# Mutating an antibody Fv against a putative Se/S carrier protein-like domain

The target is a putative Se/S carrier protein-like domain-containing protein from Bacillota.

Target sequence: MLSCVITFPSVYHAFRAKKILRENGILAELIPVPRELSASCEGLAAQVAEHEVDRAVEVLGAKGIAMLQKGVKLIQAY

Starting Fv, numbered sequentially along each chain: VH: DVKLQESGGGLVQPGGSLKLSCAASGFTFSKYEMSWVRQTPEKRLEWVAYIASDGGETYYPDTVKGRFTISRDNAKNTLYLQMNSLKEDTAMYYCARFNFIGISSYGKDVWGAGTTVTVSS VL: DIQMTQSPSSLSASLGGKVTITCKASQDLYKVVAWYQHKPGKGPRLLIHYADRLQPGIPSRFSGSGSGRDYSFSISNLEPEDIATYYCLQFGEQATFGGGTKLEIK

The two are predicted to dock like this:
């Protein structure tokens, strides 16, 4: 179940993040940034499983991918 | 009064070099990412360079990588494109406040009227 | 590289009519698509962002839709000022434009 999100400074970062996570065996789905996390509702977030979110953040950080919010649990799955 | 004005286009021989300039006014230039986009004689639009607001990141497509260099002088509100080893690069070149990498691009897209580069012998 | 296949390449329609232009991407874009208007002698103008979000100051007769790889752009109630070439753009991975659609109004 993909229940946590990571948010990014741009859609470019989100696209790179999905590719990097896939290369490291972490399932991620790109979704619109949830309204509770962004007033503009612009941009993409990576949705990952709660048990993988810490590893996902570590992998992305090691690859130099800027992140804004590093694993926020969703109240309602998308 | 947000304006972008390109200059420096002209006729150049294959293998030659040319430097384009873009003067920005009416906004805080140093807060915005900038791009160069060209329209070919076949009317295709092609992105050719991107630079972050502080100049710290640049990106190029493979067609121009290694030949073109985007730069900016935030003190002079000016964007540049150094074009070297010119070949199939004839086009109208546009300077753009074109935020295809940032999140917040709503209502911020601004383009100049373009400057023509012609590569011929 | 993400390829954008835009259709049709040209199109002619009557004043007051409706036209639709499509773009098909080589991979999923998650609605990271923009639509531009380009008139001779001027720079391109952004009309639609994130597939379906109308830019400020753009009339509501312009609209966009789509998801996945398939995106559409429509103009209803065509006016003479709509004579232009229209382009889609993906901006998720190194911006690429569609081939353009030249619109004429008869």
């Amino acid at each position: 179940m993909l229940s946590c999100v990571i948010t990014f400074p741009s859609v470019y970062h989100a696209f790179r993040a999905k590719k990097i996570l896939r290369e490291n065996g972490i399932l991620a789905e790109l979704i619109p940034v949830p309204r509770e996390l962004s007033a503009s509702c612009e941009g993409l977030a990576a949705q990952v499983a709660e048990h993988e979110v810490d590893r996902a953040v570590e992998v992305l950080g090691a690859k130099g991918i800027a992140m804004l919010q590093k694993g926020v649990k969703l109240i309602q799955a998308y | 009064d947000v304006k972008l004005q390109e200059s420096g286009g002209g006729l150049v021989q294959p293998g030659g070099s040319l430097k384009l300039s873009c003067a920005a006014s009416g906004f805080t230039f140093s807060k915005y990412e900038m791009s160069w986009v060209r329209q070919t004689p076949e009317k295709r639009l092609e992105w050719v360079a991107y630079i972050a607001s502080d100049g710290g990141e640049t990106y190029y497509p493979d067609t121009v990588k290694g030949r073109f260099t985007i730069s900016r002088d935030n003190a002079k509100n000016t964007l540049y494109l150094q074009m070297n080893s010119l070949k199939e690069d004839t086009a109208m070149y546009y300077c753009a406040r074109f935020n295809f990498i940032g999140i917040s691009s709503y209502g911020k897209d601004v383009w100049g009227a373009g400057t023509t580069v012609t590569v011929s012998s | 590289d993400i390829q954008m296949t835009q259709s049709p390449s040209s199109l002619s329609a009557s004043l007051g009519g409706k036209v639709t232009i499509t773009c098909k991407a080589s991979q999923d874009l998650y609605k990271v698509v923009a639509w531009y208007q380009h008139k001779p002698g001027k720079g391109p103008r952004l009309l639609i962002h994130y597939a379906d979000r109308l830019q400020p100051g753009i009339p509501s007769r312009f609209s966009g839709s789509g998801s996945g790889r398939d995106y559409s752009f429509s103009i209803s109630n065509l006016e003479p000022e709509d004579i232009a070439t229209y382009y889609c753009l993906q901006f998720g991975e190194q911006a690429t434009f569609g081939g353009g659609t030249k619109l004429e109004i008869k």

All structures and mutation effects here are computational predictions, not measurements.

## Round 1: VL Q27->L + VL R53->W

VL Q27 grazes target F15, and VL R53 hydrogen-bonds to the backbone of target C41. With these mutations, predicted binding comes out weaker than for the baseline, the starting Fv. No reliable pose emerges. Losing the arginine's hydrogen bond is one plausible cost.

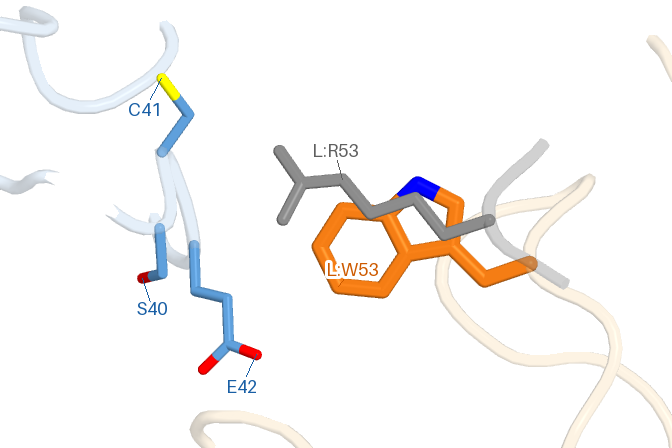
VL R53->W near target S40, C41 and E42, with the old side chain gray, the new one orange and target residues blue. Throughout, dashed lines are the polar contacts of just the one model drawn; the text goes by what most predictions agree on, which may be fewer bonds.

## Round 2: VH Y59->F + VH I103->L + VH S104->G + VL D28->E

VH Y59 rests on target Y12, and VH I103 on target P9, S10 and E42. VH S104 and VL D28 brush target E42 and F15, respectively. With the mutations introduced, predicted affinity holds about steady, and the baseline stays.

VH F59 still meets Y12, VH L103 keeps only E42, VH G104 adds a backbone hydrogen bond to E42, and VL E28 remains peripheral. Gains and losses may cancel.

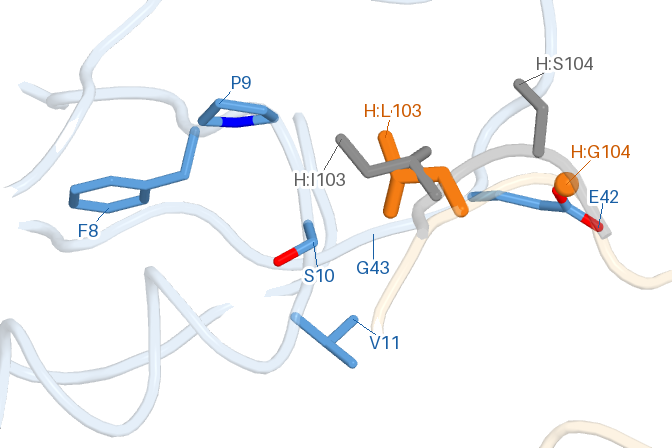
VH I103->L + VH S104->G beside target P9, S10 and E42.

## Round 3: VH I101->L + VH S104->I

In CDR-H3, VH I101 lies against target Y12 and makes a backbone hydrogen bond to target S10, while VH S104 skims target E42. The variant's modelled engagement likely fades, so it is dropped. Its placement is uncertain, but a bulky hydrophobe at VH 104 may suit the nearby glutamate poorly.

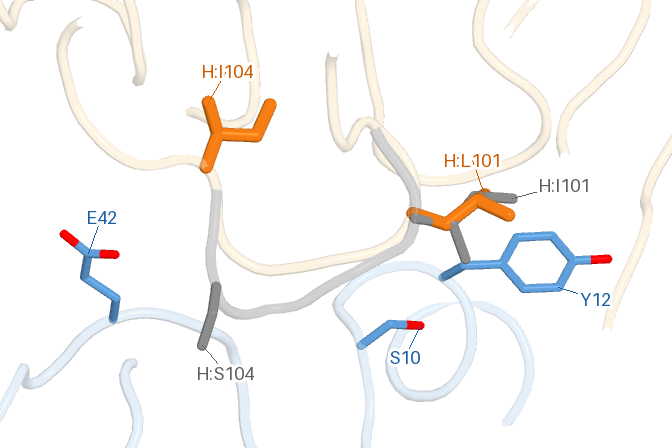
VH I101->L + VH S104->I with target S10, Y12 and E42.

## Round 4: VH I101->Y + VL F91->D

VH I101 contacts target S10 and Y12, and VL F91 in CDR-L3 covers target V11. In silico, this pair should lower affinity sharply, and the baseline stands. The model settles on no clear complex. Aspartate may put a charge against the nonpolar valine, and tyrosine may fit poorly at VH 101.

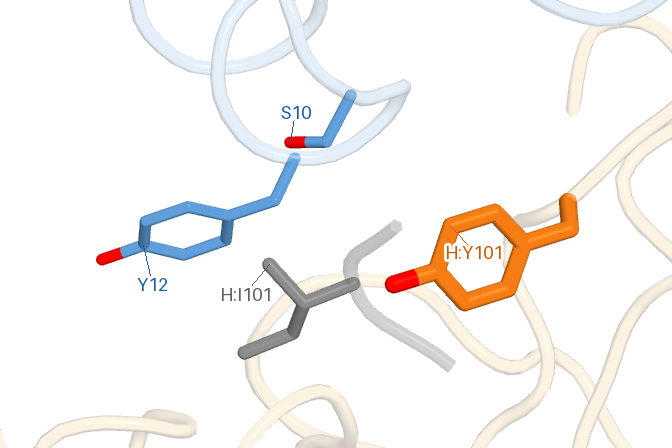
VH I101->Y overlaid on the baseline pose, near target S10 and Y12.

## Round 5: VH I101->F + VL G92->S

VH I101 leans on target Y12, while VL G92 lightly touches V11, Y12 and F15 on the target helix. Predicted binding deteriorates greatly, and neither mutation is kept. The new contacts cannot be trusted. A rigid ring at VH 101 or an added side chain at VL 92 could crowd the helix.

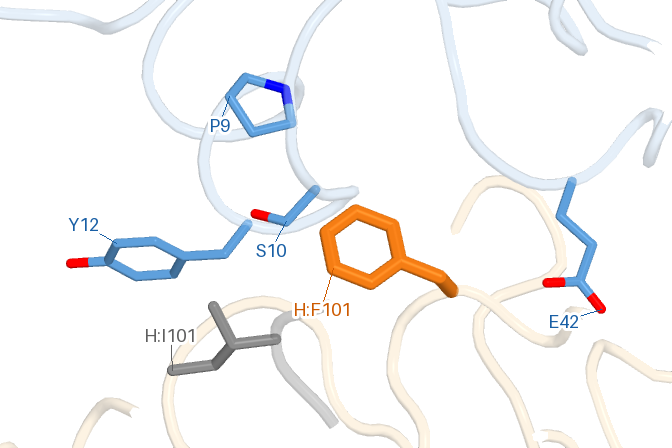
VH I101->F overlaid on the baseline pose, near target P9, S10, Y12 and E42.

## Round 6: VH I101->Y + VH S104->T + VH S105->Q + VL Y30->F

VH I101 meets target S10 and Y12, both serines graze target E42, and VL Y30 in CDR-L1 nestles against target F15, L30 and L44. The mutated Fv is predicted to hold the target far less firmly and is discarded. No dependable pose explains this, though an aromatic at VH 101 is again a suspect.

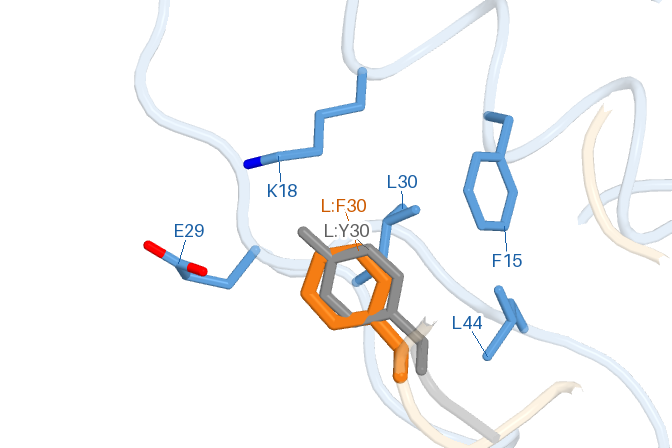
VL Y30->F among target F15, K18, E29, L30 and L44.

## Round 7: VH Y59->L + VL L29->M

VH Y59 in CDR-H2 sits against target Y12, and VL L29 only just reaches target F15. Computed binding comes out stronger, and this variant becomes the baseline.

VH L59 retains Y12, while VL M29 now presses against F15. VL Y30 gains a hydrogen bond to target E29, although VL D28 also ends up near that like charge. Flexible methionine may fit the phenyl ring better, but neither mutation is tested alone.

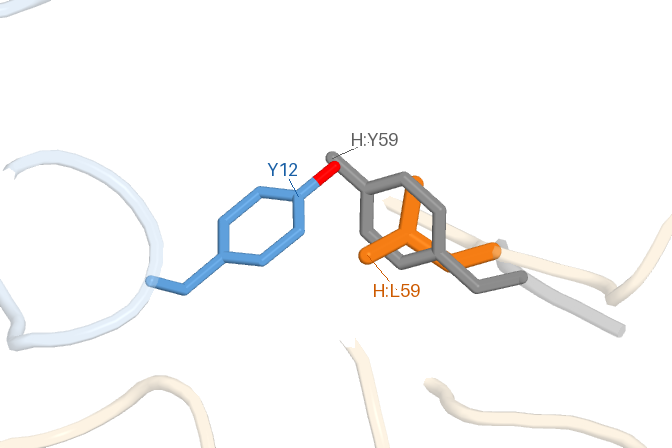
VH Y59->L next to target Y12.

## Round 8: VH N99->D + VH F100->R + VH I101->M + VL F91->W

VH N99 has no stable contact, VH F100 brushes target V11 and Y12, VH I101 engages target S10 and Y12, and VL F91 covers V11. With these mutations introduced, predicted affinity rises, and all four carry forward.

The pose shifts. VH M101 rests on S10 and forms a backbone-to-backbone hydrogen bond with V11. VH I103 forms another with target E42 and reaches target P32 and L44. This reseating of CDR-H3 may outweigh the apparent costs: VH D99 nears the like-charged E42, VH R100 lacks a steady partner, VL W91 only grazes V11, VL I2 loses target F15, and VL Y30 loses L44.

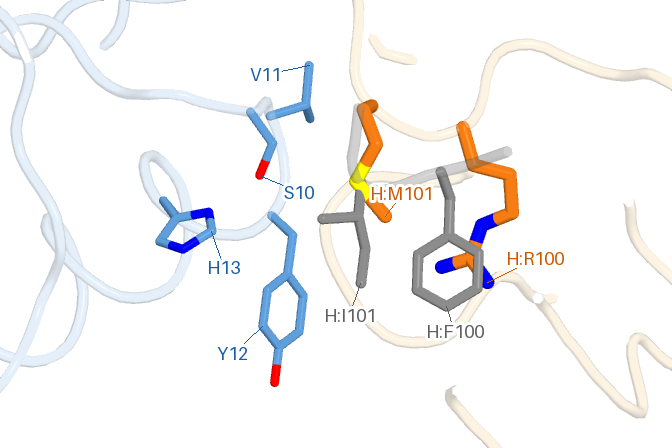
VH I101->M + VH F100->R beside target S10, V11, Y12 and H13.

## Round 9: VH S104->G + VL V32->D + VL G92->T

VH S104 now lies against target E42, VL V32 covers target V11 and F15, and VL G92 skims the same helix. Modelled engagement likely fades severely, leaving the baseline unchanged. The pose is unresolved. Since VH S104->G is tolerated in round 2, suspicion falls on the VL mutations, including a carboxylate facing a hydrophobic patch.

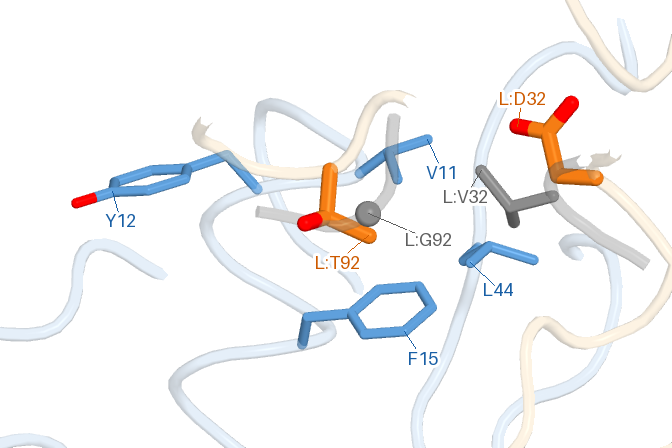
VL V32->D + VL G92->T overlaid on the baseline pose, near target V11, Y12, F15 and L44.

## Round 10: VH G102->K + VH S104->A + VL Y30->L

VH G102 grazes target V11 and E42, and VH S104 contacts E42. VL Y30 lies against target F15, K18 and L30 and hydrogen-bonds to target K18 and E29. In silico, the combination should lower affinity greatly, so it is set aside.

VH K102 reaches E42, but VH A104 hardly does, and VH I103 loses its packing with target P32 and E42. The new VL leucine keeps only target L30. Losing tyrosine's ring and hydroxyl probably contributes.

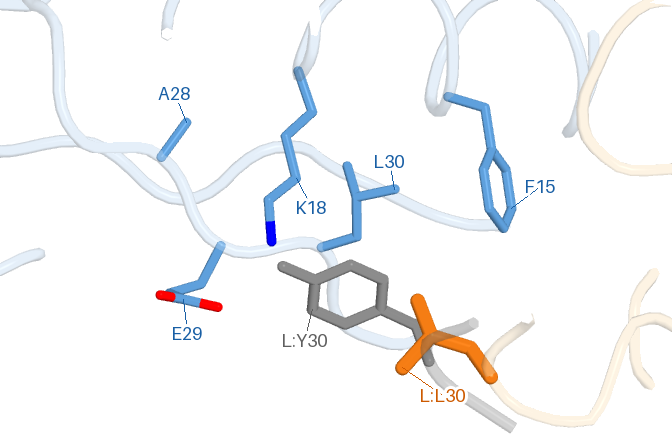
VL Y30->L facing target F15, K18, E29 and L30.

## Round 11: VL M29->Y + VL Y30->S + VL G92->A + VL E93->D

VL M29 contacts target F15, VL Y30 spans target F15, K18, E29 and L30, and VL G92 and E93 skirt the helix. Predicted binding deteriorates steeply, and the baseline holds.

VL Y29, A92 and D93 all meet F15, while VL S30 keeps only K18 and L30. VL Y50 gains target L44, and VL W91 gains target V11. However, VH M101 and I103 lose their backbone bonds to V11 and target E42. Extra packing apparently cannot replace those bonds and the tyrosine's reach.

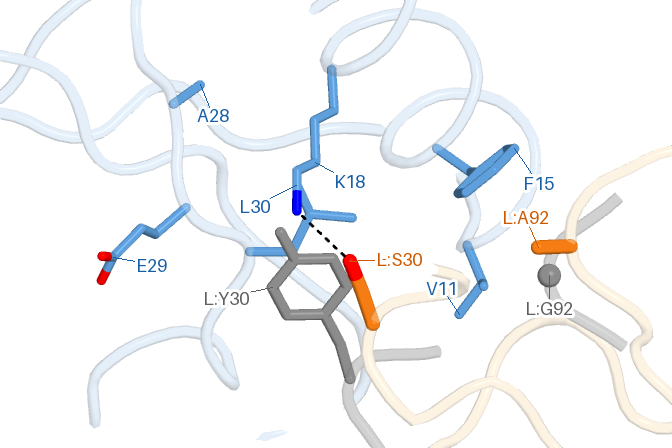
VL Y30->S + VL G92->A with target V11, F15, K18, E29 and L30.

## Round 12: VH I103->F + VL Y50->D

VH I103 fits against target P32, E42 and L44 and bonds to the E42 backbone. VL Y50 in CDR-L2 brushes P32 and L44. This Fv is expected to hold the target much less firmly and is not kept. No convincing pose appears. Phenylalanine may be too bulky, and aspartate is a poor match for proline and leucine.

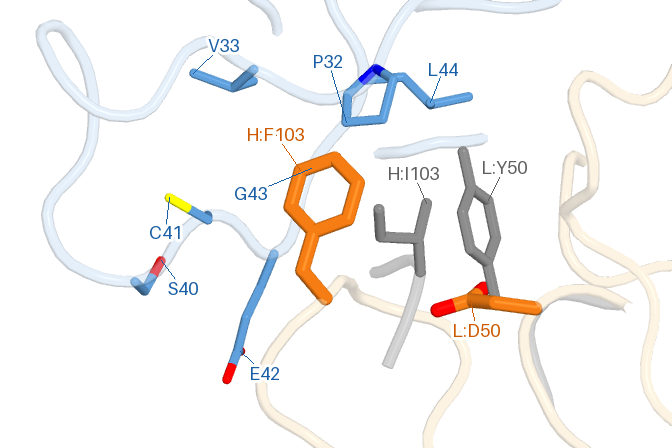
VH I103->F + VL Y50->D overlaid on the baseline pose, near target P32, E42 and L44.

## Round 13: VH M101->Y + VH G102->F + VL Y30->L + VL V32->F

VH M101 engages target S10 and V11, and VH G102 skims V11 and target E42. VL Y30 bridges target F15, K18, E29 and L30, while VL V32 covers V11 and F15. Predicted binding comes out far weaker than for the baseline, which stays. The contacts are uncertain, but VH Y101 and VL L30 both recur from earlier losses, making them plausible causes.

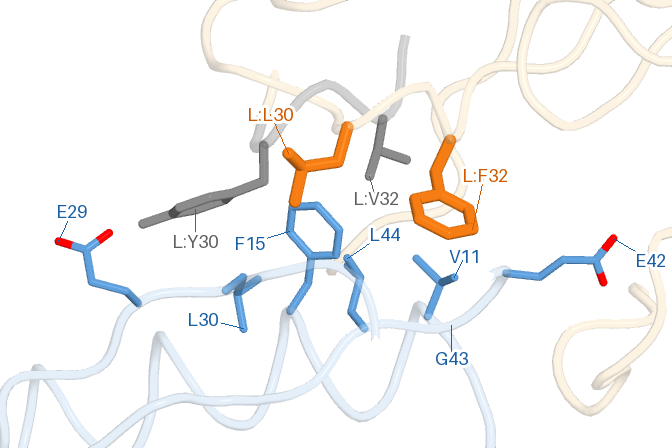
VL Y30->L + VL V32->F near target V11, F15, E29, L30 and L44.

## Round 14: VH M101->V + VL G92->D

VH M101 touches target S10 and bonds to the backbone of target V11. VL G92 sits at the edge of target V11, Y12 and F15. With both mutations introduced, computed affinity falls sharply, and they are dropped. The model cannot place this Fv reliably. Branched valine may distort CDR-H3, or aspartate may crowd a largely nonpolar surface.

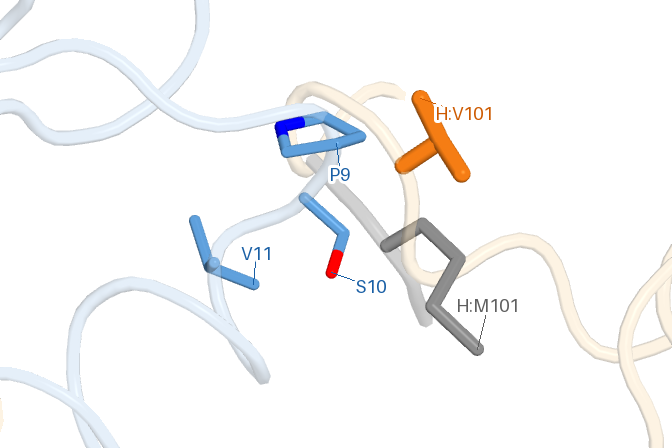
VH M101->V beside target P9, S10 and V11.

## Round 15: VH G102->Y + VL E93->L + VL Q94->E

VH G102 grazes target V11 and E42, VL E93 skims target Y12, F15, R16 and K19, and VL Q94 has no stable contact. Modelled engagement likely intensifies, and the variant becomes the baseline.

VH Y102 rests on E42, VL L93 on F15 and R16, and VL E94 brushes Y12. VH R100 now lies against Y12 and makes backbone-to-backbone hydrogen bonds with V11 and Y12. VH D99 no longer sits near E42, though VH I103 loses target P32 and VL V32 loses V11. Added backbone bonding, new packing and less repulsion may share the credit.

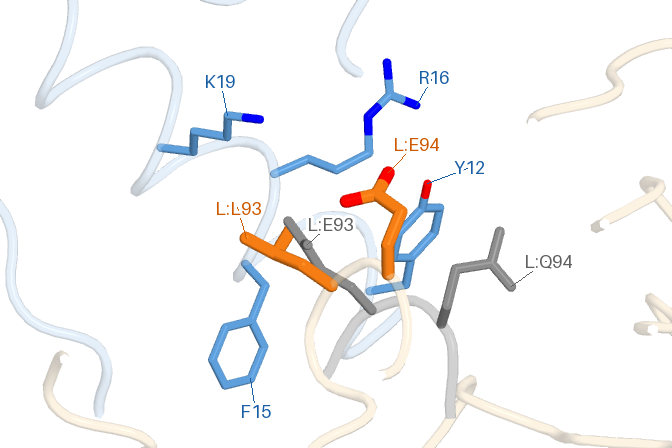
VL E93->L + VL Q94->E with target Y12, F15, R16 and K19.

## Round 16: VH R100->Y + VL Q27->Y + VL Y30->R + VL L93->M

VH R100 bonds to target V11 and Y12, and VL Q27 grazes target R22. VL Y30 spans target F15, K18, E29 and L30, while VL L93 meets target F15 and R16. In silico, these mutations should lower affinity substantially, so the baseline remains. No trustworthy pose results. Arginine at VL 30 removes the aromatic ring and may repel K18.

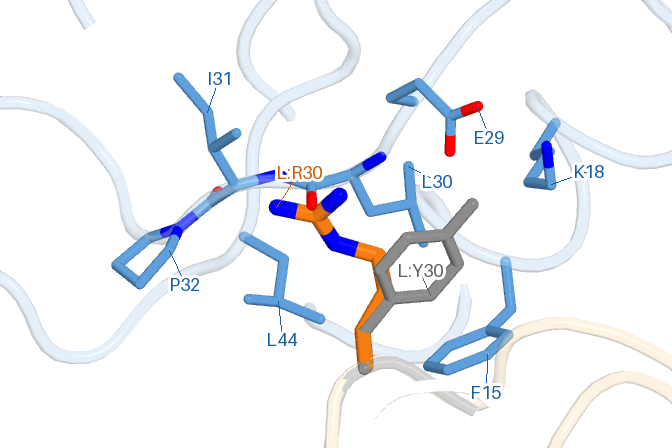
VL Y30->R overlaid on the baseline pose, near target F15, K18, E29 and L30.

## The resulting design

The round 15 variant is best overall, carrying the mutations of rounds 7, 8 and 15. It is predicted to bind far better than the starting Fv, with a confidently modelled interface.

Final sequence: VH: DVKLQESGGGLVQPGGSLKLSCAASGFTFSKYEMSWVRQTPEKRLEWVAYIASDGGETLYPDTVKGRFTISRDNAKNTLYLQMNSLKEDTAMYYCARFDRMYISSYGKDVWGAGTTVTVSS VL: DIQMTQSPSSLSASLGGKVTITCKASQDMYKVVAWYQHKPGKGPRLLIHYADRLQPGIPSRFSGSGSGRDYSFSISNLEPEDIATYYCLQWGLEATFGGGTKLEIK

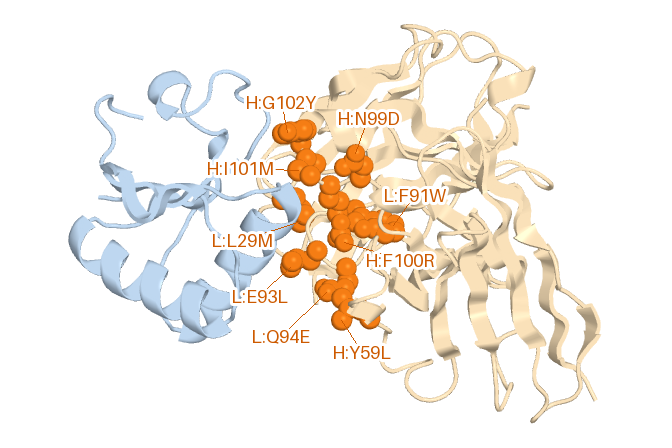
The whole final complex, with the target pale blue, the Fv pale orange and side chains that differ from the start as orange spheres.

## What the predictions favor

Mutations always come in groups here, so single-position preferences are inferences.

The predictions favor a CDR-H3 that pairs backbone with backbone: VH R100 and M101 at target V11 and Y12, and VH I103 at target E42. Flexible, unbranched methionine appears to suit VH 101, and a medium aliphatic side chain VH 103. Target E42 is further held by packing from VH Y102, hydrogen bonds from the small, polar VH S104, and a salt bridge from VL R53.

The target helix favors hydrophobic partners: VL M29, V32 and L93 around target F15, and VH Y106 on target V11. Tyrosine suits VL 30, combining packing on target F15 and L30 with hydrogen bonds to target K18 and E29.

The changes to avoid are those seen only in variants with much weaker predicted binding, chiefly replacing VL Y30 or VL G92, putting an aromatic at VH 101 or 103, and placing aspartate against nonpolar target surface at VL 32, 50 or 91.